# Substitutions in a minibinder against a PemK/MazF toxin

The target was a PemK/MazF family toxin from a type II toxin-antitoxin system of Gemmatimonadota.

Target sequence: MPSTMPYRQGDIVLVSFPFTDLSSSKRRPALVLSPDSFNAAGEDLVLAAVTSQITDDPNAVPLWQGHFAEGGLPKPSMVKPTKLFTMHSSLIAKRIGALRIEKMEEILRSLRRFFS

Starting minibinder, 84 residues: DEDEDEDEDNVVFSPETLSFYFLRLLLPVLASGPVEGAAARARARLERMAASSRRRERRLGAQMVANFGGGLPAFVRIFARPAQ

Modelled complex:
């Protein structure tokens, strides 16, 4: 059975399928971007990849412990706004934290500006 | 990790490439009409791309459908702007 549902925008979750990066077949962190009404009504989520690997992407948004309202990540990380995907919520292994609303709002503004 | 090559039957496009092309498809849909029905219009464009006679475009469209099709309503809500 799935754990607590629904997930909320701003949650940091571990996803349980491998990404295309052959260096990893383990669970990876991701940020729930989809709005709460979508998450509650549907079973799919829209996610952005989170990585601890430093990248040159000028659009990547840093995350560190101060940005979390709950939980956190063991290493400084980045949200990669150009690495978006959808995933059924049953593939979420667990929720490991949630961003402060101020940081989530910053990320959403960045996504909208990146594509405008 | 081949450059764009028309003989790429085995190529899996990176998540970054898929996201880039998907948003380039979605933004004009949101700009050119109402938010109502935008998910359906975006799906129709994805499906046309996935039905393209050009192999690379067809494969890109199919992978975009697989990765983003189920989340189109959410993507619309994330990227929609107030009426201009």
């Amino acid at each position: 059975m799935p754990s607590t549902m629904p997930y909320r925008q701003g949650d940091i979750v571990l996803v349980s399928f491998p990404f295309t990066d052959l260096s990893s077949s383990k669970r990876r962190p991701a940020l729930v971007l989809s709005p709460d009404s979508f998450n509650a009504a549907g079973e799919d989520l829209v996610l952005a990849a989170v990585t601890s690997q430093i990248t040159d992407d000028p659009n990547a948004v840093p995350l560190w412990q101060g940005h979390f309202a709950e939980g956190g990540l063991p290493k400084p990380s980045m949200v990669k706004p150009t690495k978006l995907f959808t995933m059924h919520s049953s593939l979420i292994a667990k929720r490991i934290g949630a961003l402060r609303i101020e940081k989530m709002e910053e990320i959403l503004r960045s996504l909208r500006r990146f594509f405008s | 990790d081949e450059d764009e090559d028309e003989d790429e039957d085995n190529v899996v496009f990176s998540p970054e490439t898929l996201s880039f092309y998907f948003l380039r498809l979605l933004l004009p849909v949101l700009a050119s009409g109402p938010v109502e029905g935008a998910a359906a219009r975006a799906r129709a464009r994805l499906e046309r791309m996935a039905a393209s006679s050009r192999r690379r475009e067809r494969r890109l469209g199919a992978q975009m459908v697989a990765n983003f099709g189920g989340g189109l309503p959410a993507f619309v809500r994330i990227f929609a702007r107030p009426a201009q």

The site on the target comprised strand residues Asp44, Val46 and Lys83 to Thr86, helical residues including Phe38, Leu111, Arg112, Phe114 and Phe115, and neighbouring loops. All structures and binding outcomes below were computed rather than measured.

Each trial was compared with the parent, the best design up to that point. The first parent was the starting design, which could not be placed reliably on the target.

## Trial 1: N67L/A74M/R77H

Incorporating N67L/A74M/R77H was predicted to reduce affinity. The substitutions added hydrophobic side chains to binder helices 4 and 5 and replaced an arginine with the mostly neutral histidine. Neither design had a dependable pose, so no contact could explain the decline.

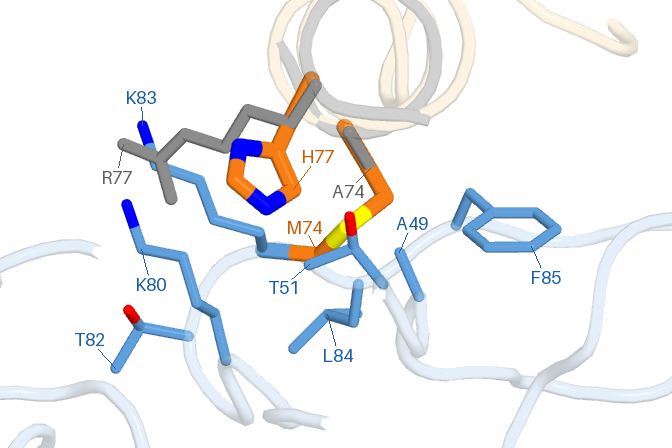
A74M/R77H near target Lys80, Leu84 and Phe85, with the parent laid onto the variant's pose, old side chains gray, new ones orange and target residues blue. The close-ups each come from a single predicted structure, whose polar contacts are dashed; the text follows the consensus of the predictions, so the two can differ.

## Trial 2: L23R/S32F/E36K

The L23R/S32F/E36K variant underperformed the parent in modelled binding. Binder helix 2 acquired a positive charge and an aromatic ring, while a loop charge was reversed. With the binder's placement still uncertain, the cause remained open.

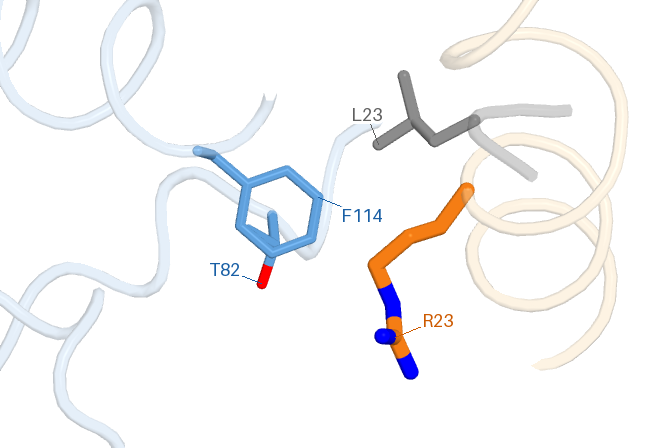
L23R near target Thr82 and Phe114, with the parent laid onto the variant's pose.

## Trial 3: F68D

The aromatic-to-acidic substitution F68D in binder helix 4 weakened predicted binding. Aspartate is costly to bury and may have disturbed hydrophobic packing, although no trustworthy complex was available to show this.

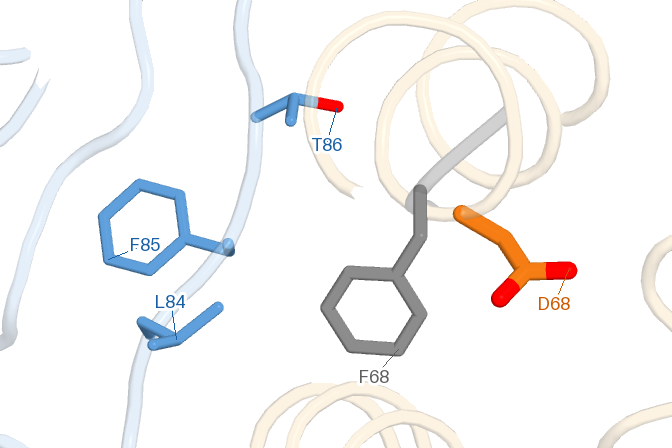
F68D beside target Leu84, Phe85 and Thr86.

## Trial 4: F68L/F75D/R77K

With F68L/F75D/R77K, computed binding came out weaker than for the parent. Binder helices 4 and 5 each lost an aromatic ring, and the pose stayed unresolved. F75D was the harshest change chemically, but its effect was not isolated.

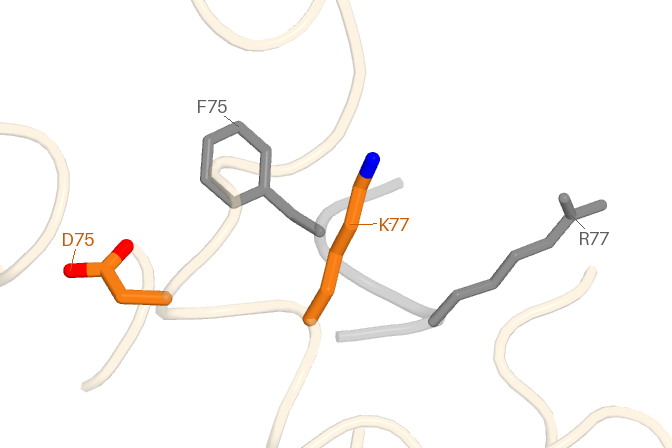
F75D/R77K with the parent laid onto the variant's pose and no target residue near enough to draw.

## Trial 5: S19P/L27F/F68T

Incorporating S19P/L27F/F68T was expected to lower affinity. Proline may have distorted binder helix 2, and threonine offered less hydrophobic surface in helix 4, but there were no reliable contacts to support either explanation. The starting design remained the parent.

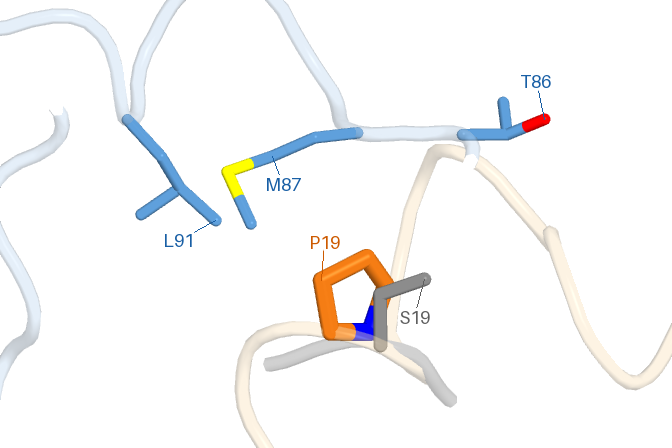
S19P near target Thr86, Met87 and Leu91, with the parent laid onto the variant's pose.

## Trial 6: G71N

The G71N variant outperformed the parent in predicted binding. The binder now adopted a well-defined pose, in which Asn71, in the loop between helices 4 and 5, hydrogen-bonded to target Asp44 and rested against Asp44 and Thr86. An amide can donate a hydrogen bond to a carboxylate, which plausibly suited this polar patch; replacing glycine may also have restrained the loop. G71N was carried forward.

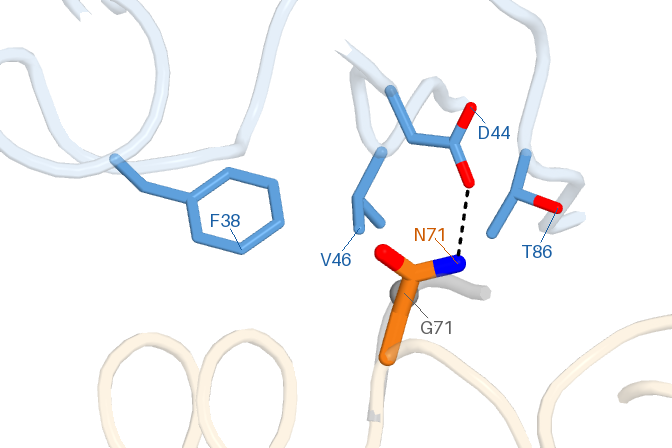
G71N among target Phe38, Asp44, Val46 and Thr86.

## Trial 7: F75I

The aromatic-to-aliphatic substitution F75I in binder helix 5 weakened modelled binding. Phe75 had lain against target Val46 and Thr86, whereas isoleucine reached only Val46. Elsewhere, binder Ser19 and Leu23 lost contact with target Thr82 and Phe114, respectively, and the backbone of binder Ala80 lost its hydrogen bond to target Arg112. The ring apparently helped seat the wider interface.

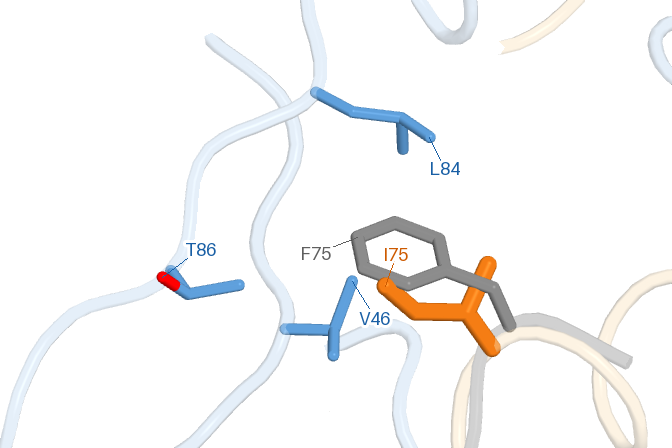
F75I beside target Val46, Leu84 and Thr86.

## Trial 8: S19V/F20D/F79V

With S19V/F20D/F79V, predicted binding came out far weaker than for the parent. Binder Ser19 had hydrogen-bonded to the backbone of target Leu84, binder Phe20 had met target Phe115, and binder Phe79 had covered target Leu84 and Leu111. Without the hydroxyl and the rings, the variant had no reliable pose. Any of these losses could have contributed.

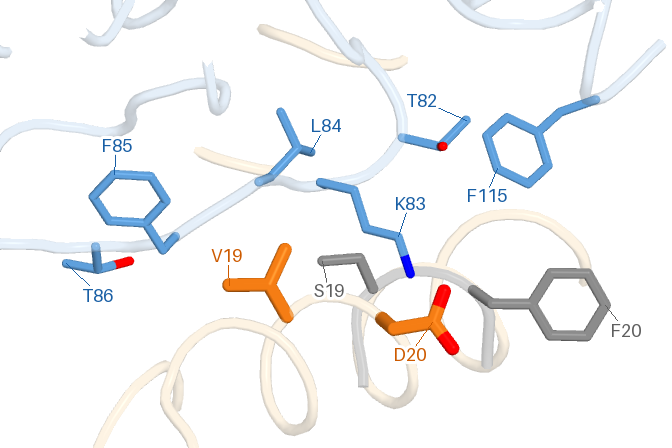
S19V/F20D with target Thr82 to Thr86 and Phe115.

## Trial 9: P15Q

Incorporating P15Q was predicted to boost affinity greatly. In binder helix 2, Pro15 had touched only target Lys83. Glutamine kept that contact, reached target Phe85 and hydrogen-bonded to the backbone of target Leu84, while binder Glu16 gained a salt bridge to target Lys83. A long side chain ending in an amide probably suited the strand because it could both lie along side chains and pair with exposed backbone. P15Q joined G71N in the parent.

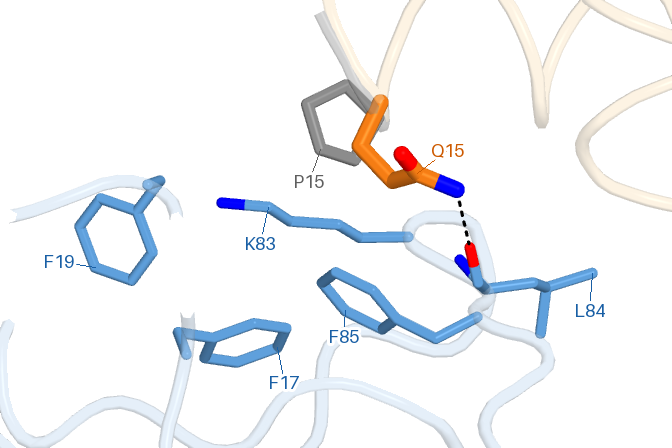
P15Q with target Phe17, Phe19, Lys83, Leu84 and Phe85.

## Trial 10: S19T/L27R/N71G

The S19T/L27R/N71G variant far outperformed the parent in computed binding. Binder Thr19 preserved serine's packing and hydrogen bond at target Leu84 and, with its extra methyl group, also met target Thr82 and Lys83. Binder Arg27 lay against target Phe115 as leucine had, but added a hydrogen bond to its backbone. Restoring binder Gly71 removed the bond to target Asp44 and left only glancing contacts there.

The surroundings shifted too. Binder Leu26 and Leu30 replaced Phe20 and Arg24 against target Phe115, binder Phe20 also left target Phe114, and binder Asn67 formed a backbone-to-backbone hydrogen bond with target Thr86. No substitution could be credited alone. All were carried forward, so the new parent kept Gln15 but no longer had Asn71.

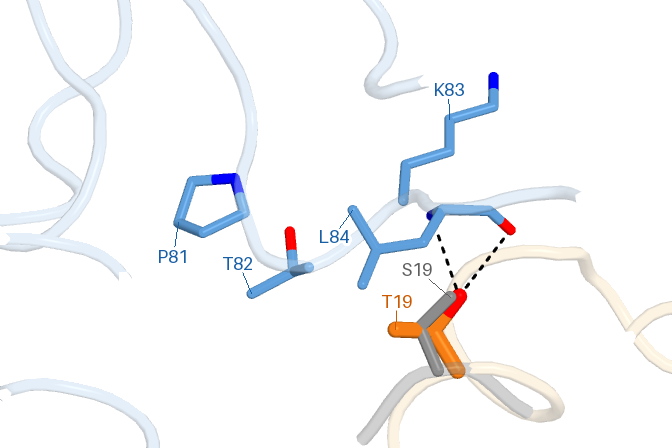
S19T beside target Pro81, Thr82, Lys83 and Leu84.

## Trial 11: P82W

The bulky substitution P82W in the binder's C-terminal loop left predicted binding about as it was. Proline had only grazed target Arg112, whereas tryptophan spread over target Leu108, Leu111, Arg112 and Phe115. Binder Phe20, Arg24 and Phe75 also gained contacts, but target Phe115 lost its packing with binder Leu26 and Leu30 and its hydrogen bond from binder Arg27. Gains and losses seemed to cancel, and the parent was retained.

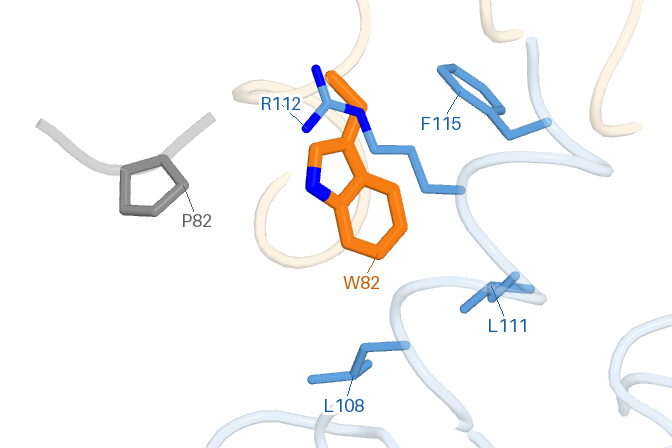
P82W near target Leu108, Leu111, Arg112 and Phe115, with the parent laid onto the variant's pose.

## Trial 12: G70N/A74K/F79V

With G70N/A74K/F79V, modelled binding came out much weaker than for the parent, and the pose became uncertain. Binder Ala74 had nestled against target Ser34, Phe38 and Val46, where a long, charged lysine might not have fitted. However, the variant also lost the flexible loop residue Gly70 and the ring of Phe79, so the decline could not be assigned to lysine.

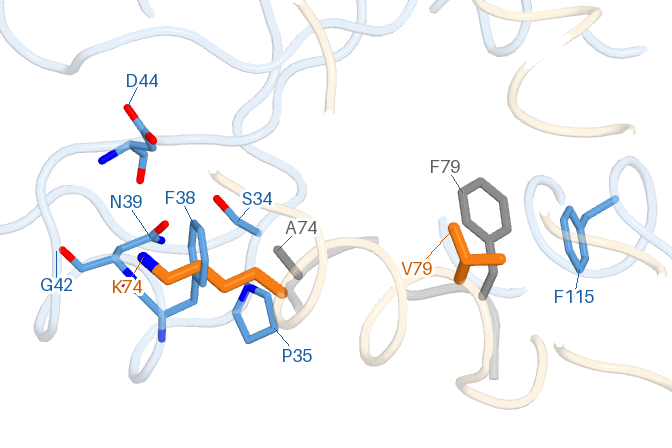
A74K/F79V near target Ser34, Phe38, Asp44 and Phe115, with the variant laid onto the parent's pose.

## Trial 13: F79V

Incorporating F79V alone was predicted to reduce affinity sharply. From binder helix 5, Phe79 had bridged target Leu84, Leu111 and Phe115; valine reached only Phe115. New packing between binder Gln15 and target Leu84 did not compensate. The shorter side chain probably left the hydrophobic space between the target's strand and helix underfilled, which may also have contributed in trials 8 and 12.

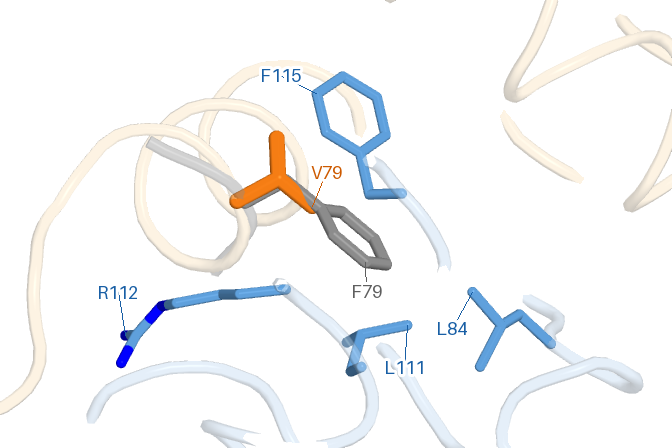
F79V among target Leu84, Leu111, Arg112 and Phe115.

## Trial 14: E16P/R77A/F79W

The E16P/R77A/F79W variant fell far short of the parent in predicted binding. Replacing binder Glu16 removed its salt bridge, which in this parent was with target Lys80, and put proline into helix 2. Binder Ala77 still touched target Pro35 but lacked arginine's hydrogen bond to target Ser37, and binder Leu30 lost contact with target Phe115.

Binder Trp79 kept phenylalanine's partners, reached target Arg112 and hydrogen-bonded to the backbone of target Leu111. Its contacts therefore did not explain the decline. The lost polar interactions might have, although tryptophan was not tested alone.

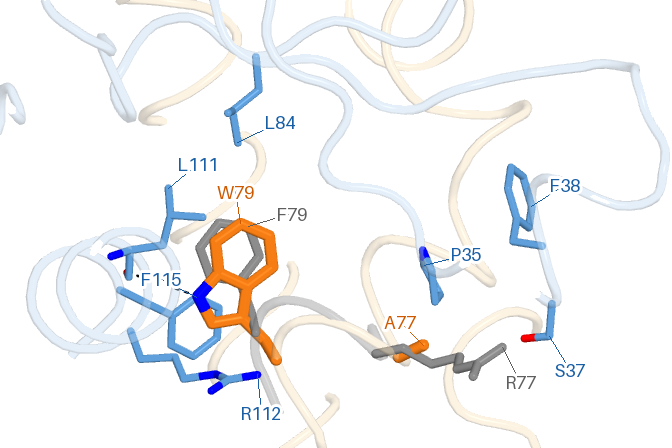
R77A/F79W with target Pro35, Ser37, Leu84, Leu111, Arg112 and Phe115.

## Trial 15: I78K

The charge-introducing substitution I78K in binder helix 5 greatly weakened computed binding. Ile78 had fitted against target Leu33 and Val46 while its backbone hydrogen-bonded to target Arg112. The lysine variant could not be positioned reliably, probably because it brought a positive charge onto a nonpolar patch close to that arginine.

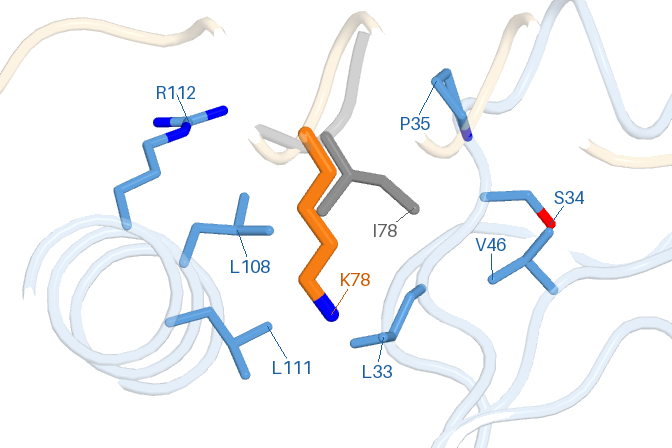
I78K near target Leu33, Val46 and Arg112, with the variant laid onto the parent's pose.

## Trial 16: F79R

With F79R, predicted binding came out far weaker than for the parent, and no dependable complex emerged. Arginine had the length that valine lacked, but its charged tip was presumably ill suited to target Leu84, Leu111 and Phe115. Binder position 79 appeared to need hydrophobic character as well as reach.

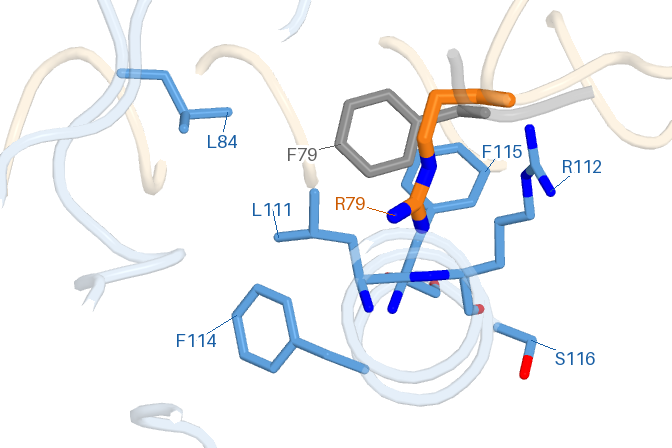
F79R near target Leu84, Leu111, Arg112 and Phe115, with the variant laid onto the parent's pose.

## Trial 17: F75V/F79L/P82V

Incorporating F75V/F79L/P82V was expected to reduce affinity. Binder Val75 kept target Val46, and binder Leu79 kept target Leu111 and Phe115, but neither reached target Leu84 as the phenylalanines had. Binder Leu23 also lost that contact, and binder Ala74 and Ile78 parted from target Val46. New packing of binder Val82 against target Arg112, and of binder Ile78 against target Pro35, did not make up the difference. The smaller side chains seemed to fill the site less well.

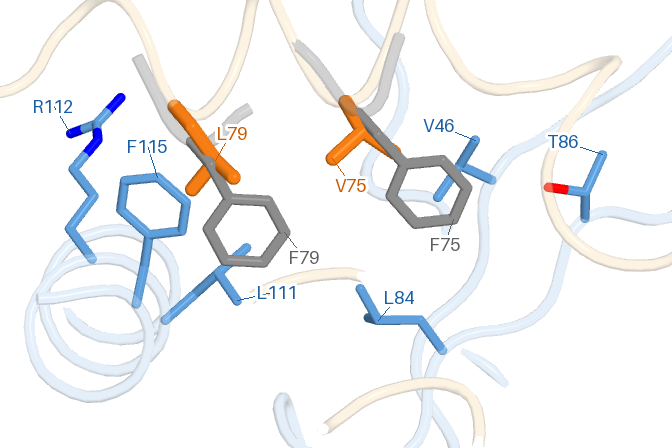
F75V/F79L with target Val46, Leu84, Leu111 and Phe115.

## Trial 18: T19Y/G70H/A80Q

The T19Y/G70H/A80Q variant underperformed the parent by a wide margin in modelled binding, and its placement was unresolved. Binder Thr19 had sat against target Thr82 to Leu84, where tyrosine was probably too large to preserve the backbone hydrogen bond. Binder loop residues Gly70 and Ala80 had only brushed the target, but enlarging them could also have interfered.

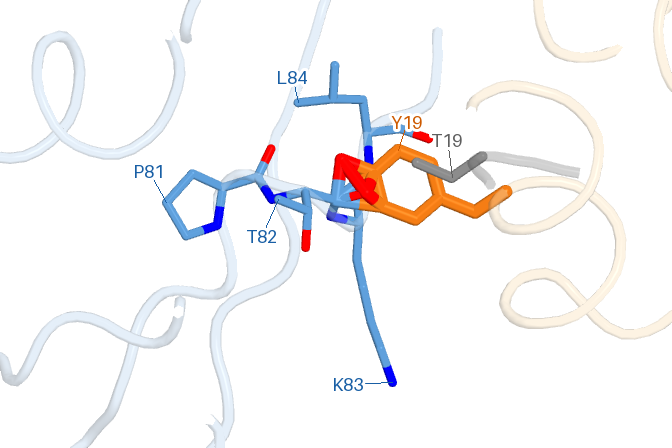
T19Y beside target Pro81, Thr82, Lys83 and Leu84.

## The best design: P15Q/S19T/L27R

The variant from trial 10 was best overall, with a confidently modelled interface and far stronger predicted binding than the starting design. Because binder position 71 had returned to glycine, its net substitutions all lay in helix 2.

Final sequence: DEDEDEDEDNVVFSQETLTFYFLRLLRPVLASGPVEGAAARARARLERMAASSRRRERRLGAQMVANFGGGLPAFVRIFARPAQ

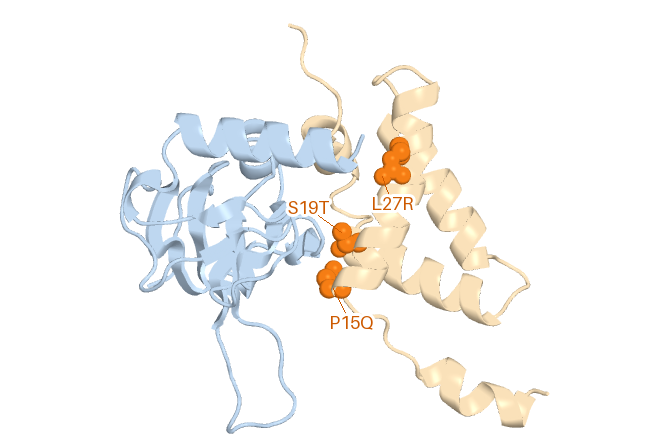
The whole final complex, with the target pale blue, the binder pale orange and the P15Q/S19T/L27R side chains as orange spheres.

## What the target wanted from a binder

The predictions favored a well-filled hydrophobic centre. Binder Phe75, Ile78 and Phe79 together covered target Leu33, Val46, Leu84, Leu111 and Phe115, and single substitutions supported aromatic rings at positions 75 and 79 and a nonpolar side chain at 78. Binder Phe68, Leu23, Leu26 and Leu30 extended this surface, while the small Ala74 fitted beside target Phe38.

Around that centre, the predictions favored polar side chains able to reach the target's backbone: glutamine at binder position 15 and a small hydroxyl-bearing residue at 19 for target Leu84, and arginine at 27 for target Phe115. Of these, only the benefit of Gln15 was isolated. Binder Glu16 and Arg77 supplied further polar links to target Lys80 and Ser37.

The changes to avoid, by the same predictions, were shrinking the phenylalanines at binder positions 75 and 79 and placing charge at 68, 78 or 79. Combined substitutions argued more tentatively against proline within helix 2 and added bulk at 70 or 74, or a large ring at 19. Extra contacts, as with Trp82, brought no predicted advantage when others were lost in exchange.